The target is a STAS domain-containing protein from Streptomyces.

Target sequence: MWVIRLWGDFDAHSIHVVERVSYEVLRSSVAPVVFDLRQVTFVNTALLNHLIALRLHRRVGLVGADRLMRLMIEVSGAALPVFVDLAAARSALSADEAPEA

Starting nanobody, numbered sequentially along the chain: QVQLVESGGGSVQAGGSLRLSCAASGSISSTYRMAWFRQAPGKGREGVAVISGDGSYFDAVKGRFTISQDNAKNTLYLQMNSLKPEDTAMYYCAAVFYLSGRGYRILDISDDYWGQGTQVTVSS

All structures and outcomes described here are computed predictions, not measurements.

## Mutant 1

The binder's CDR3 loop receives p.Tyr104Lys, p.Ile109Phe and p.Ser110Thr. Tyr104 rests against target Phe10 and Val17, Ile109 shares a backbone hydrogen bond with target Val3, and Ser110 touches target Trp2. In silico, the mutant greatly underperforms the starting nanobody, which remains the working design. No reliable binding mode emerges. A charged lysine may suit the hydrophobic patch poorly, but the three effects cannot be separated.

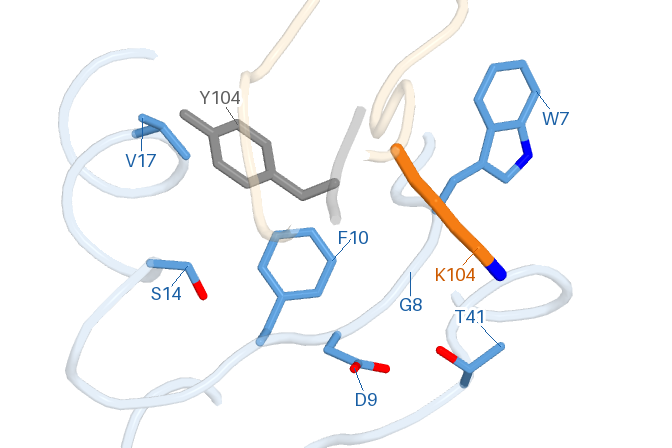
The site of p.Tyr104Lys, with the old side chain gray, the new one orange and target residues, including Phe10, Ser14 and Val17, blue. Dashes in these pictures mark polar contacts in a single prediction; some don't hold up in repeat predictions, and the text doesn't count them.

## Mutant 2

In CDR3, p.Leu107Asp replaces a leucine that lies against target Trp7 and pairs with the backbone of target Arg5. The mutation is predicted to impair binding severely and is dropped. The nanobody cannot be placed with confidence, perhaps because a short, charged side chain covers the tryptophan ring poorly.

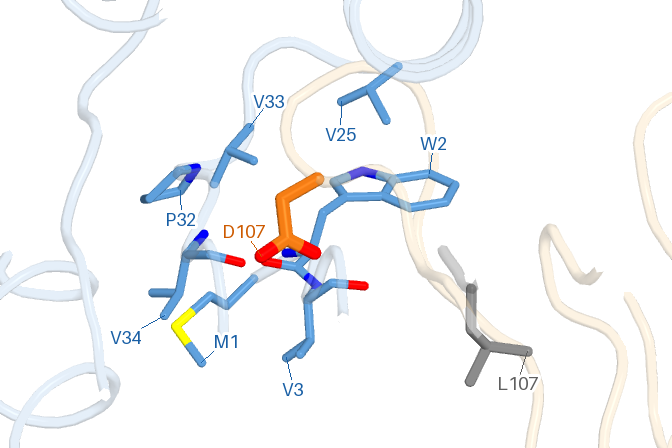
The p.Leu107Asp mutant laid onto the earlier design's pose, with target Trp2, Val3 and Val25 among the residues drawn.

## Mutant 3

CDR3 residue Gly103, whose backbone bonds to that of target Asp9, acquires a side chain through p.Gly103Asn. This mutant outperforms the working design in silico and replaces it. The backbone bond persists and nothing is added, so the contacts do not explain the gain.

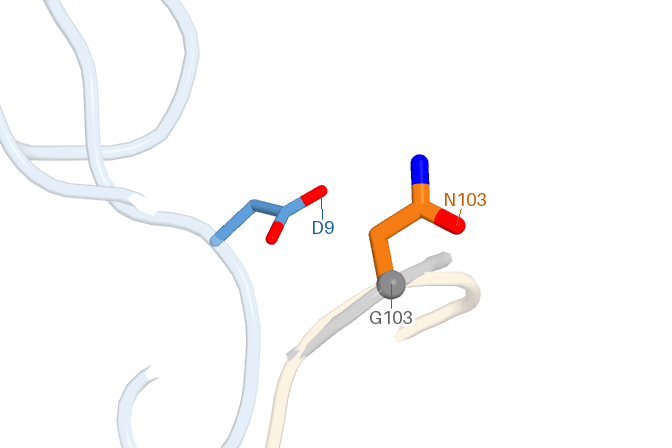
The p.Gly103Asn mutation beside target Asp9.

## Mutant 4

With p.Tyr104Leu, an aliphatic side chain replaces the ring that now meets target Phe10, Ser14 and Val17. Predicted binding is greatly impaired, and Tyr104 stays. No dependable complex is modelled, suggesting that this patch needs the ring's size or shape as well as hydrophobicity.

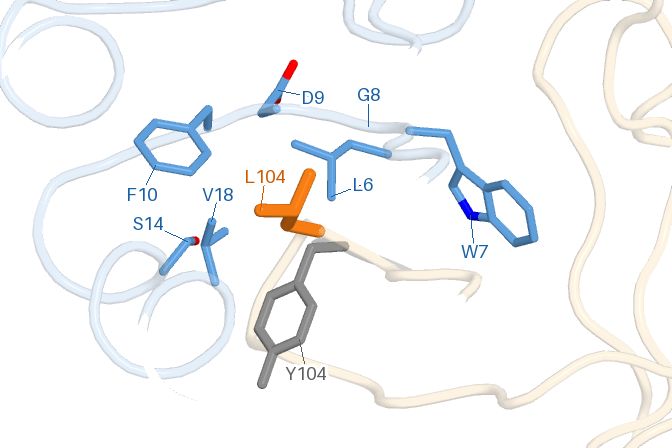
Target Phe10, Ser14 and Val18 around p.Tyr104Leu.

## Mutant 5

The CDR3 mutation p.Asp111Gly removes an aspartate that forms a salt bridge with target Arg90 and a backbone hydrogen bond with target Met1. The mutant underperforms heavily in silico and is discarded. Its position on the target is uncertain, plausibly because glycine both forfeits the charge pair and loosens the backbone.

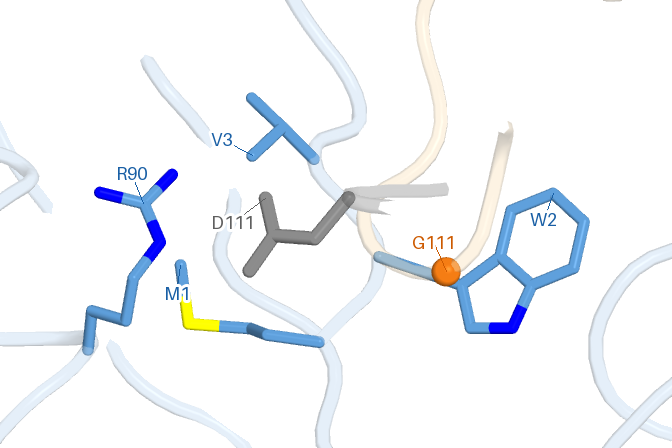
The p.Asp111Gly mutant superimposed on the earlier design's pose, near target Met1 and Arg90.

## Mutant 6

At the base of CDR3, p.Val96Gly alters a residue with no steady target contact. It is predicted to improve binding greatly and joins the working design. Gly96 has no steady contact either, but binder Phe37, Phe58 and Leu99 now reach target Arg5, Trp7 and Arg20, respectively. Removing the valine may let the loop and the nanobody's body settle differently against the target.

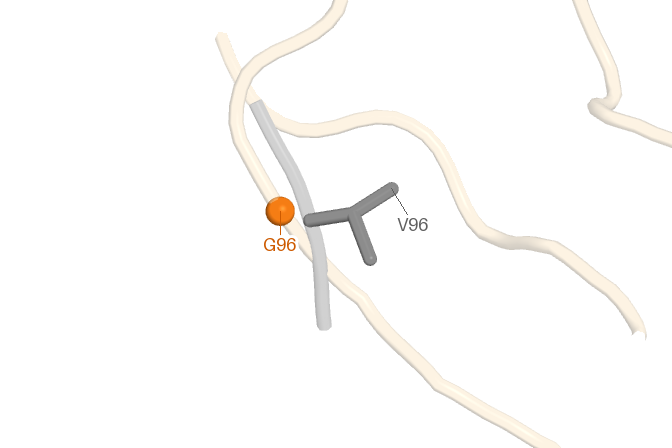
The site of p.Val96Gly, with no target residue close enough to draw.

## Mutant 7

This mutant combines p.Phe97Gln, p.Ile106Val and p.Asp108Ala in CDR3. Phe97 touches target Val21 and Glu24; Ile106 sits among target Leu6, Phe10, Val17, Val18 and Val21; Asp108 meets target Trp2, Ile4 and Val21. The combination far outperforms the working design in silico, and all three mutations are carried forward.

Gln97 only grazes the target, Val106 retains Leu6, Phe10 and Val21, and Ala108 retains Trp2 and Ile4. Binder Asn103 gains another hydrogen bond to target Asp9. Taking a carboxylate out of hydrophobic surroundings is a plausible benefit, although no single mutation can be credited.

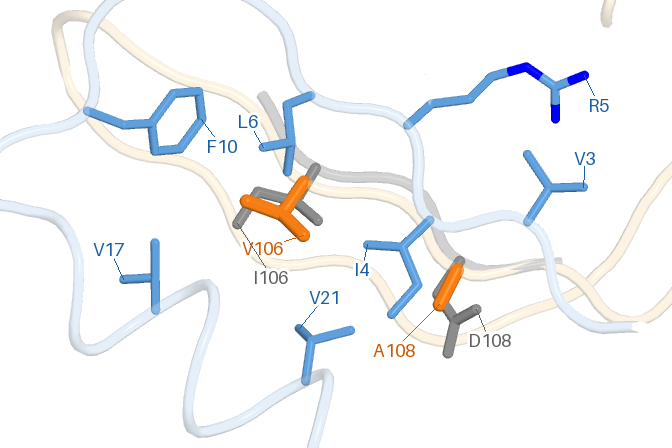
The mutations p.Ile106Val and p.Asp108Ala against target Ile4, Leu6, Phe10 and Val21.

## Mutant 8

The mutation p.Ala108Ile enlarges the side chain facing target Trp2 and Ile4. A large impairment of binding is predicted, so alanine remains. Isoleucine additionally reaches target Val21, but binder Phe37 and Leu99 lose target Arg5 and Arg20, and Asn103 loses its extra hydrogen bond. The bulk may displace the surrounding interface.

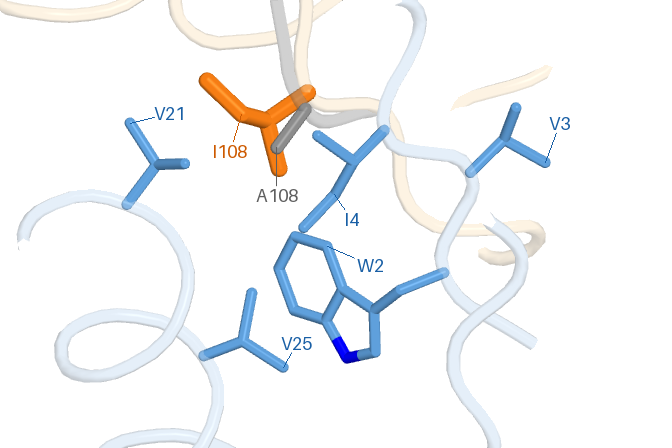
Target Trp2, Ile4 and Val21 around p.Ala108Ile.

## Mutant 9

Here p.Asn103Thr, p.Leu107Glu and p.Asp111Ile alter residues whose backbones pair with target Asp9, Arg5 and Met1, and which also engage Asp9, Trp7 and Arg90, respectively. The mutant underperforms drastically in silico and is set aside. It yields no convincing complex. Charge beside Trp7 and loss of the salt bridge could both contribute, as mutants 2 and 5 suggest.

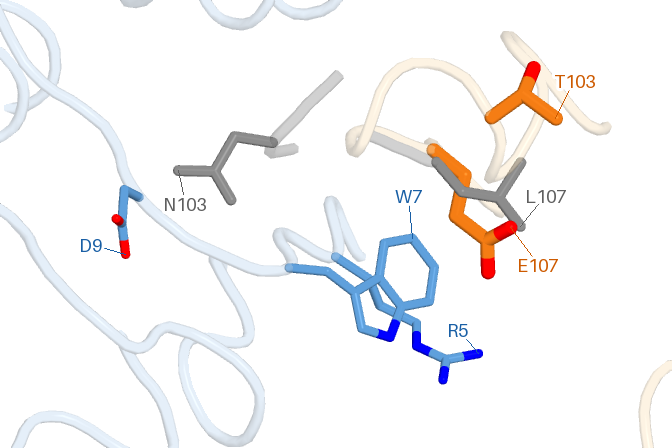
The mutations p.Leu107Glu and p.Asn103Thr with target Arg5, Trp7 and Asp9.

## Mutant 10

Through p.Ala108Leu, a longer side chain replaces the methyl group against target Trp2 and Ile4. This is predicted to impair binding greatly and is not retained. Leucine keeps both contacts and extends to target Val21, Glu24 and Val25. These additional contacts may reflect crowding rather than a better fit.

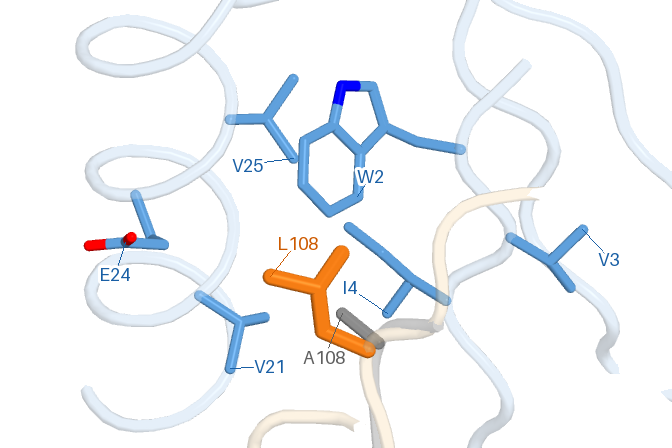
The p.Ala108Leu mutation among target Trp2, Ile4, Val21, Glu24 and Val25.

## Mutant 11

The mutation p.Leu107Val shortens the side chain lying on target Trp7. In silico the mutant underperforms by a wide margin, leaving Leu107 in place. Valine preserves the local contacts, yet binder Phe37, Phe58 and Leu99 lose target Arg5, Trp7 and Arg20. New hydrogen bonds appear toward target Val21 and Ser28, suggesting that the nanobody shifts into a less favorable orientation.

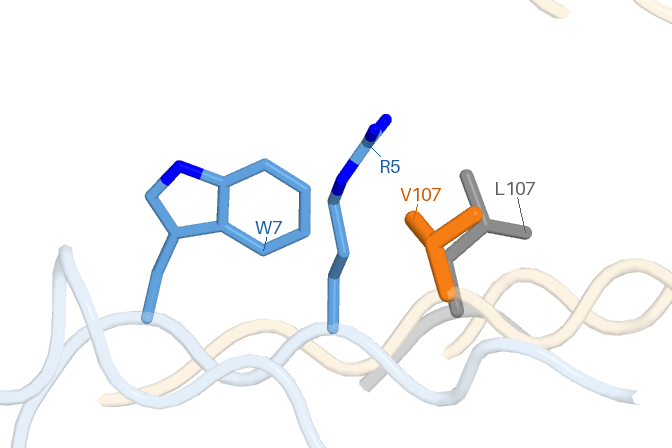
Target Arg5 and Trp7 beside p.Leu107Val.

## Mutant 12

Binder Ile109, which pairs with the backbone of target Val3, is exchanged for its isomer in p.Ile109Leu. Predicted binding is strongly impaired, and isoleucine is kept. The pairing survives, although binder Asn103 loses its extra bond to target Asp9. The contacts explain little; β-branched isoleucine may better support an extended strand.

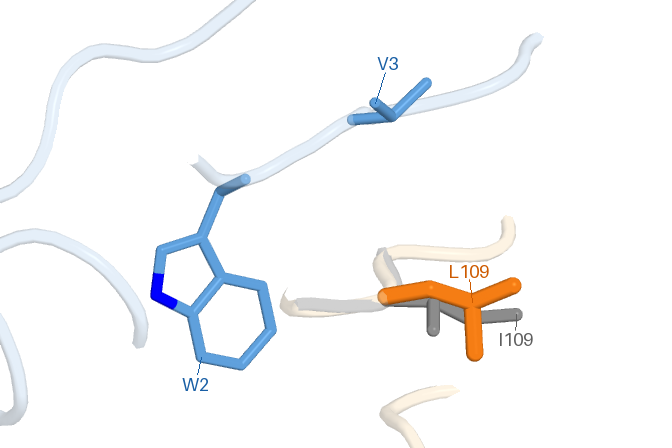
The p.Ile109Leu mutation near target Trp2 and Val3.

## Mutant 13

With p.Ala108Val, two methyl groups are added to the residue touching target Trp2 and Ile4. The mutant greatly underperforms in silico and is dropped. Valine reaches target Val21 and binder Gln97 bonds to target Glu24, but binder Leu99 loses target Val17, Arg20 and Val21. Even modest bulk seems to disturb the loop's seating on this helix.

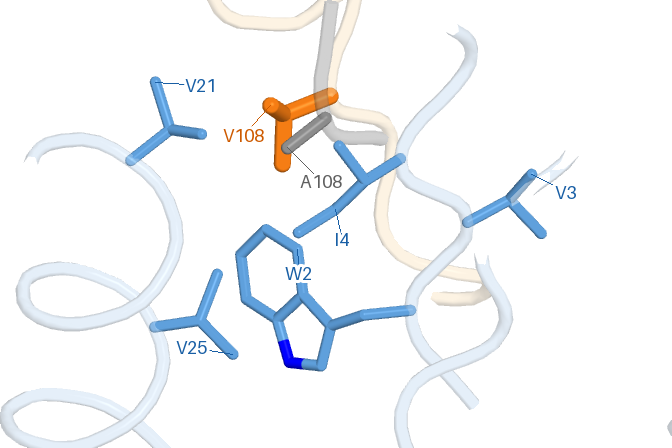
The site of p.Ala108Val, with target Trp2, Ile4 and Val21.

## Mutant 14

The CDR2 mutation p.Phe58His accompanies p.Ile109Leu and p.Asp111Ala. Phe58 touches target Trp7, Ile109 pairs with target Val3, and Asp111 engages target Met1 and Arg90. Together they are predicted to impair binding severely, and none is kept. The complex is too uncertain to interpret, although the outcome agrees with the earlier single mutations at 109 and 111. The histidine's own effect is unknown.

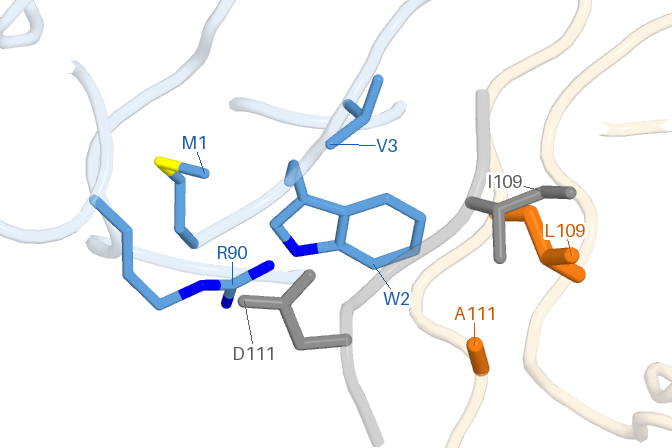
The mutations p.Ile109Leu and p.Asp111Ala with target Met1, Val3 and Arg90.

## Mutant 15

The reversion p.Asn103Gly removes the amide that hydrogen-bonds to target Asp9. Predicted binding is essentially unchanged, and the working design keeps asparagine. Glycine maintains the backbone bond, while binder Val106 gains target Val18. Asparagine's earlier advantage therefore appears to depend on the surrounding sequence.

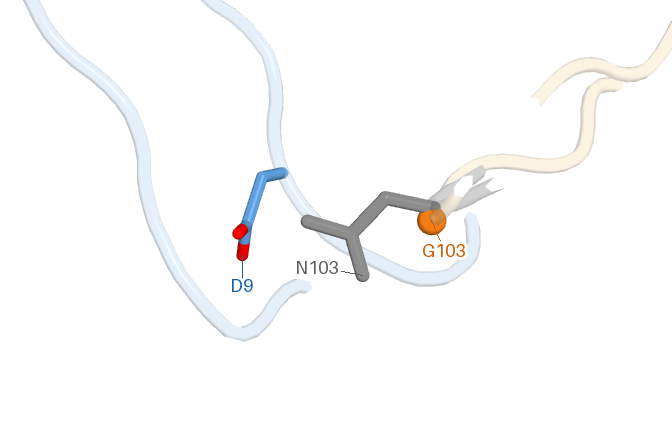
Target Asp9 beside p.Asn103Gly.

## Mutant 16

Applied to the current working design, p.Leu107Asp replaces the leucine that covers target Trp7 and pairs with target Arg5. The mutant underperforms in silico and is not adopted. Aspartate keeps both contacts and adds a salt bridge to Arg5, but binder Phe37, Phe58 and Leu99 lose target Arg5, Trp7 and Val21. The charge pair and new hydrogen bonds elsewhere apparently cannot replace the packing that leucine supports.

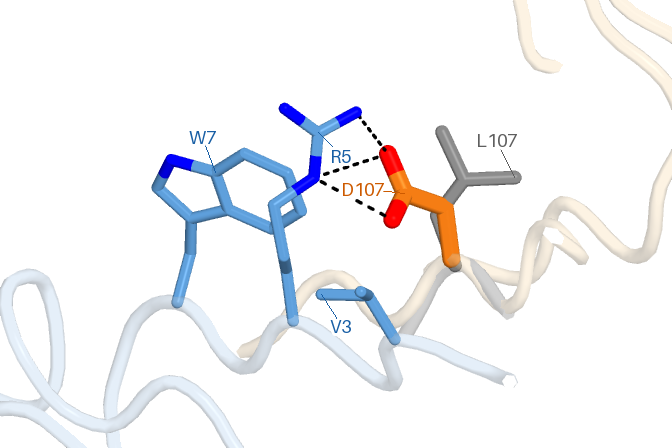
The p.Leu107Asp mutation with target Val3, Arg5 and Trp7.

## Mutant 17

The mutation p.Ala108Gly deletes the methyl group facing target Trp2 and Ile4. In silico the mutant performs about as well as the working design, which is retained. Glycine merely brushes the target, while binder Tyr32 and Val106 gain target Glu24 and Val18, and binder Leu99 loses target Val21. Smallness seems to matter more here than the methyl contact.

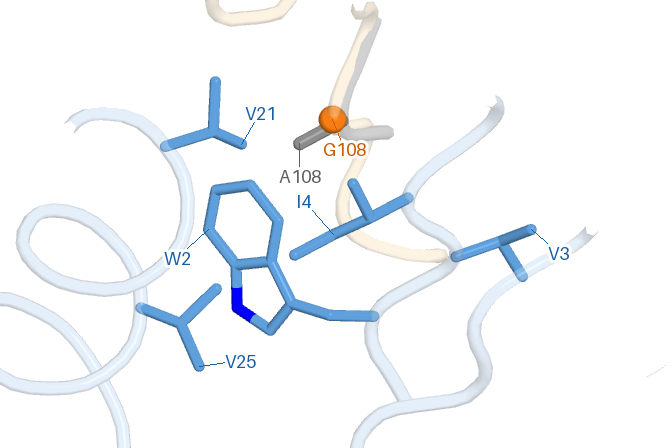
Target Trp2, Val3, Ile4 and Val21 around p.Ala108Gly.

## Mutant 18

This mutant carries p.Asn103Thr, p.Val106Ala and p.Ala108Leu. Asn103 bonds to target Asp9, Val106 contacts target Leu6, Phe10 and Val21, and Ala108 meets target Trp2 and Ile4. The set is predicted to impair binding greatly and is discarded. Thr103 keeps only the backbone bond, Ala106 makes only glancing contact, and Leu108 extends to target Val21, Glu24 and Val25. Leucine could account for the loss, given mutant 10, and shrinking residue 106 does not rescue it here.

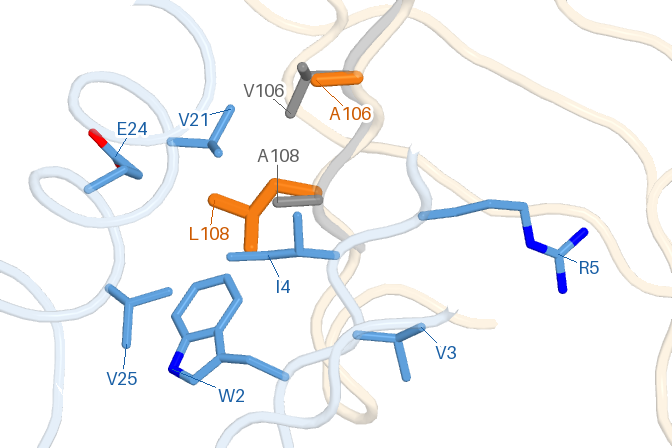
The mutations p.Ala108Leu and p.Val106Ala with target Trp2, Ile4, Val21 and Glu24.

## What the predictions favor

The best design overall is mutant 7, carrying p.Val96Gly, p.Phe97Gln, p.Gly103Asn, p.Ile106Val and p.Asp108Ala. It far outperforms the starting nanobody in silico, and its interface is modelled with confidence.

Final sequence: QVQLVESGGGSVQAGGSLRLSCAASGSISSTYRMAWFRQAPGKGREGVAVISGDGSYFDAVKGRFTISQDNAKNTLYLQMNSLKPEDTAMYYCAAGQYLSGRNYRVLAISDDYWGQGTQVTVSS

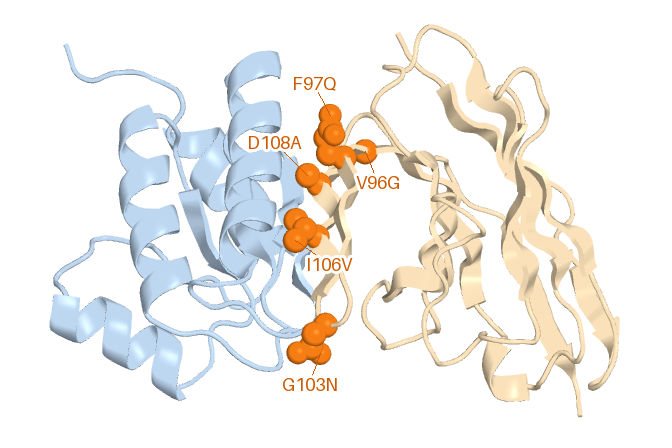
The final complex, with the target pale blue, the binder pale orange and side chains that differ from the start as orange spheres.

The predictions favor a CDR3 that runs alongside the target's first strand, with binder residues 103, 105, 107, 109 and 111 pairing through their backbones with target Asp9, Trp7, Arg5, Val3 and Met1. The preferred side chains are tyrosine at 104 and a branched hydrophobic residue at 106 near target Phe10, leucine at 107 on target Trp7, alanine or glycine at 108, isoleucine at 109 and aspartate at 111 opposite target Arg90. Glycine at 96 appears to let binder Phe37, Phe58 and Leu99 broaden the interface, while position 103 in the final design accepts asparagine or glycine.

The predictions disfavor side chains larger than alanine at 108, valine or an acidic residue at 107, leucine at 109, and loss of the ring at 104 or the carboxylate at 111. Added local contacts are no guarantee of better predicted binding, especially when packing elsewhere is lost.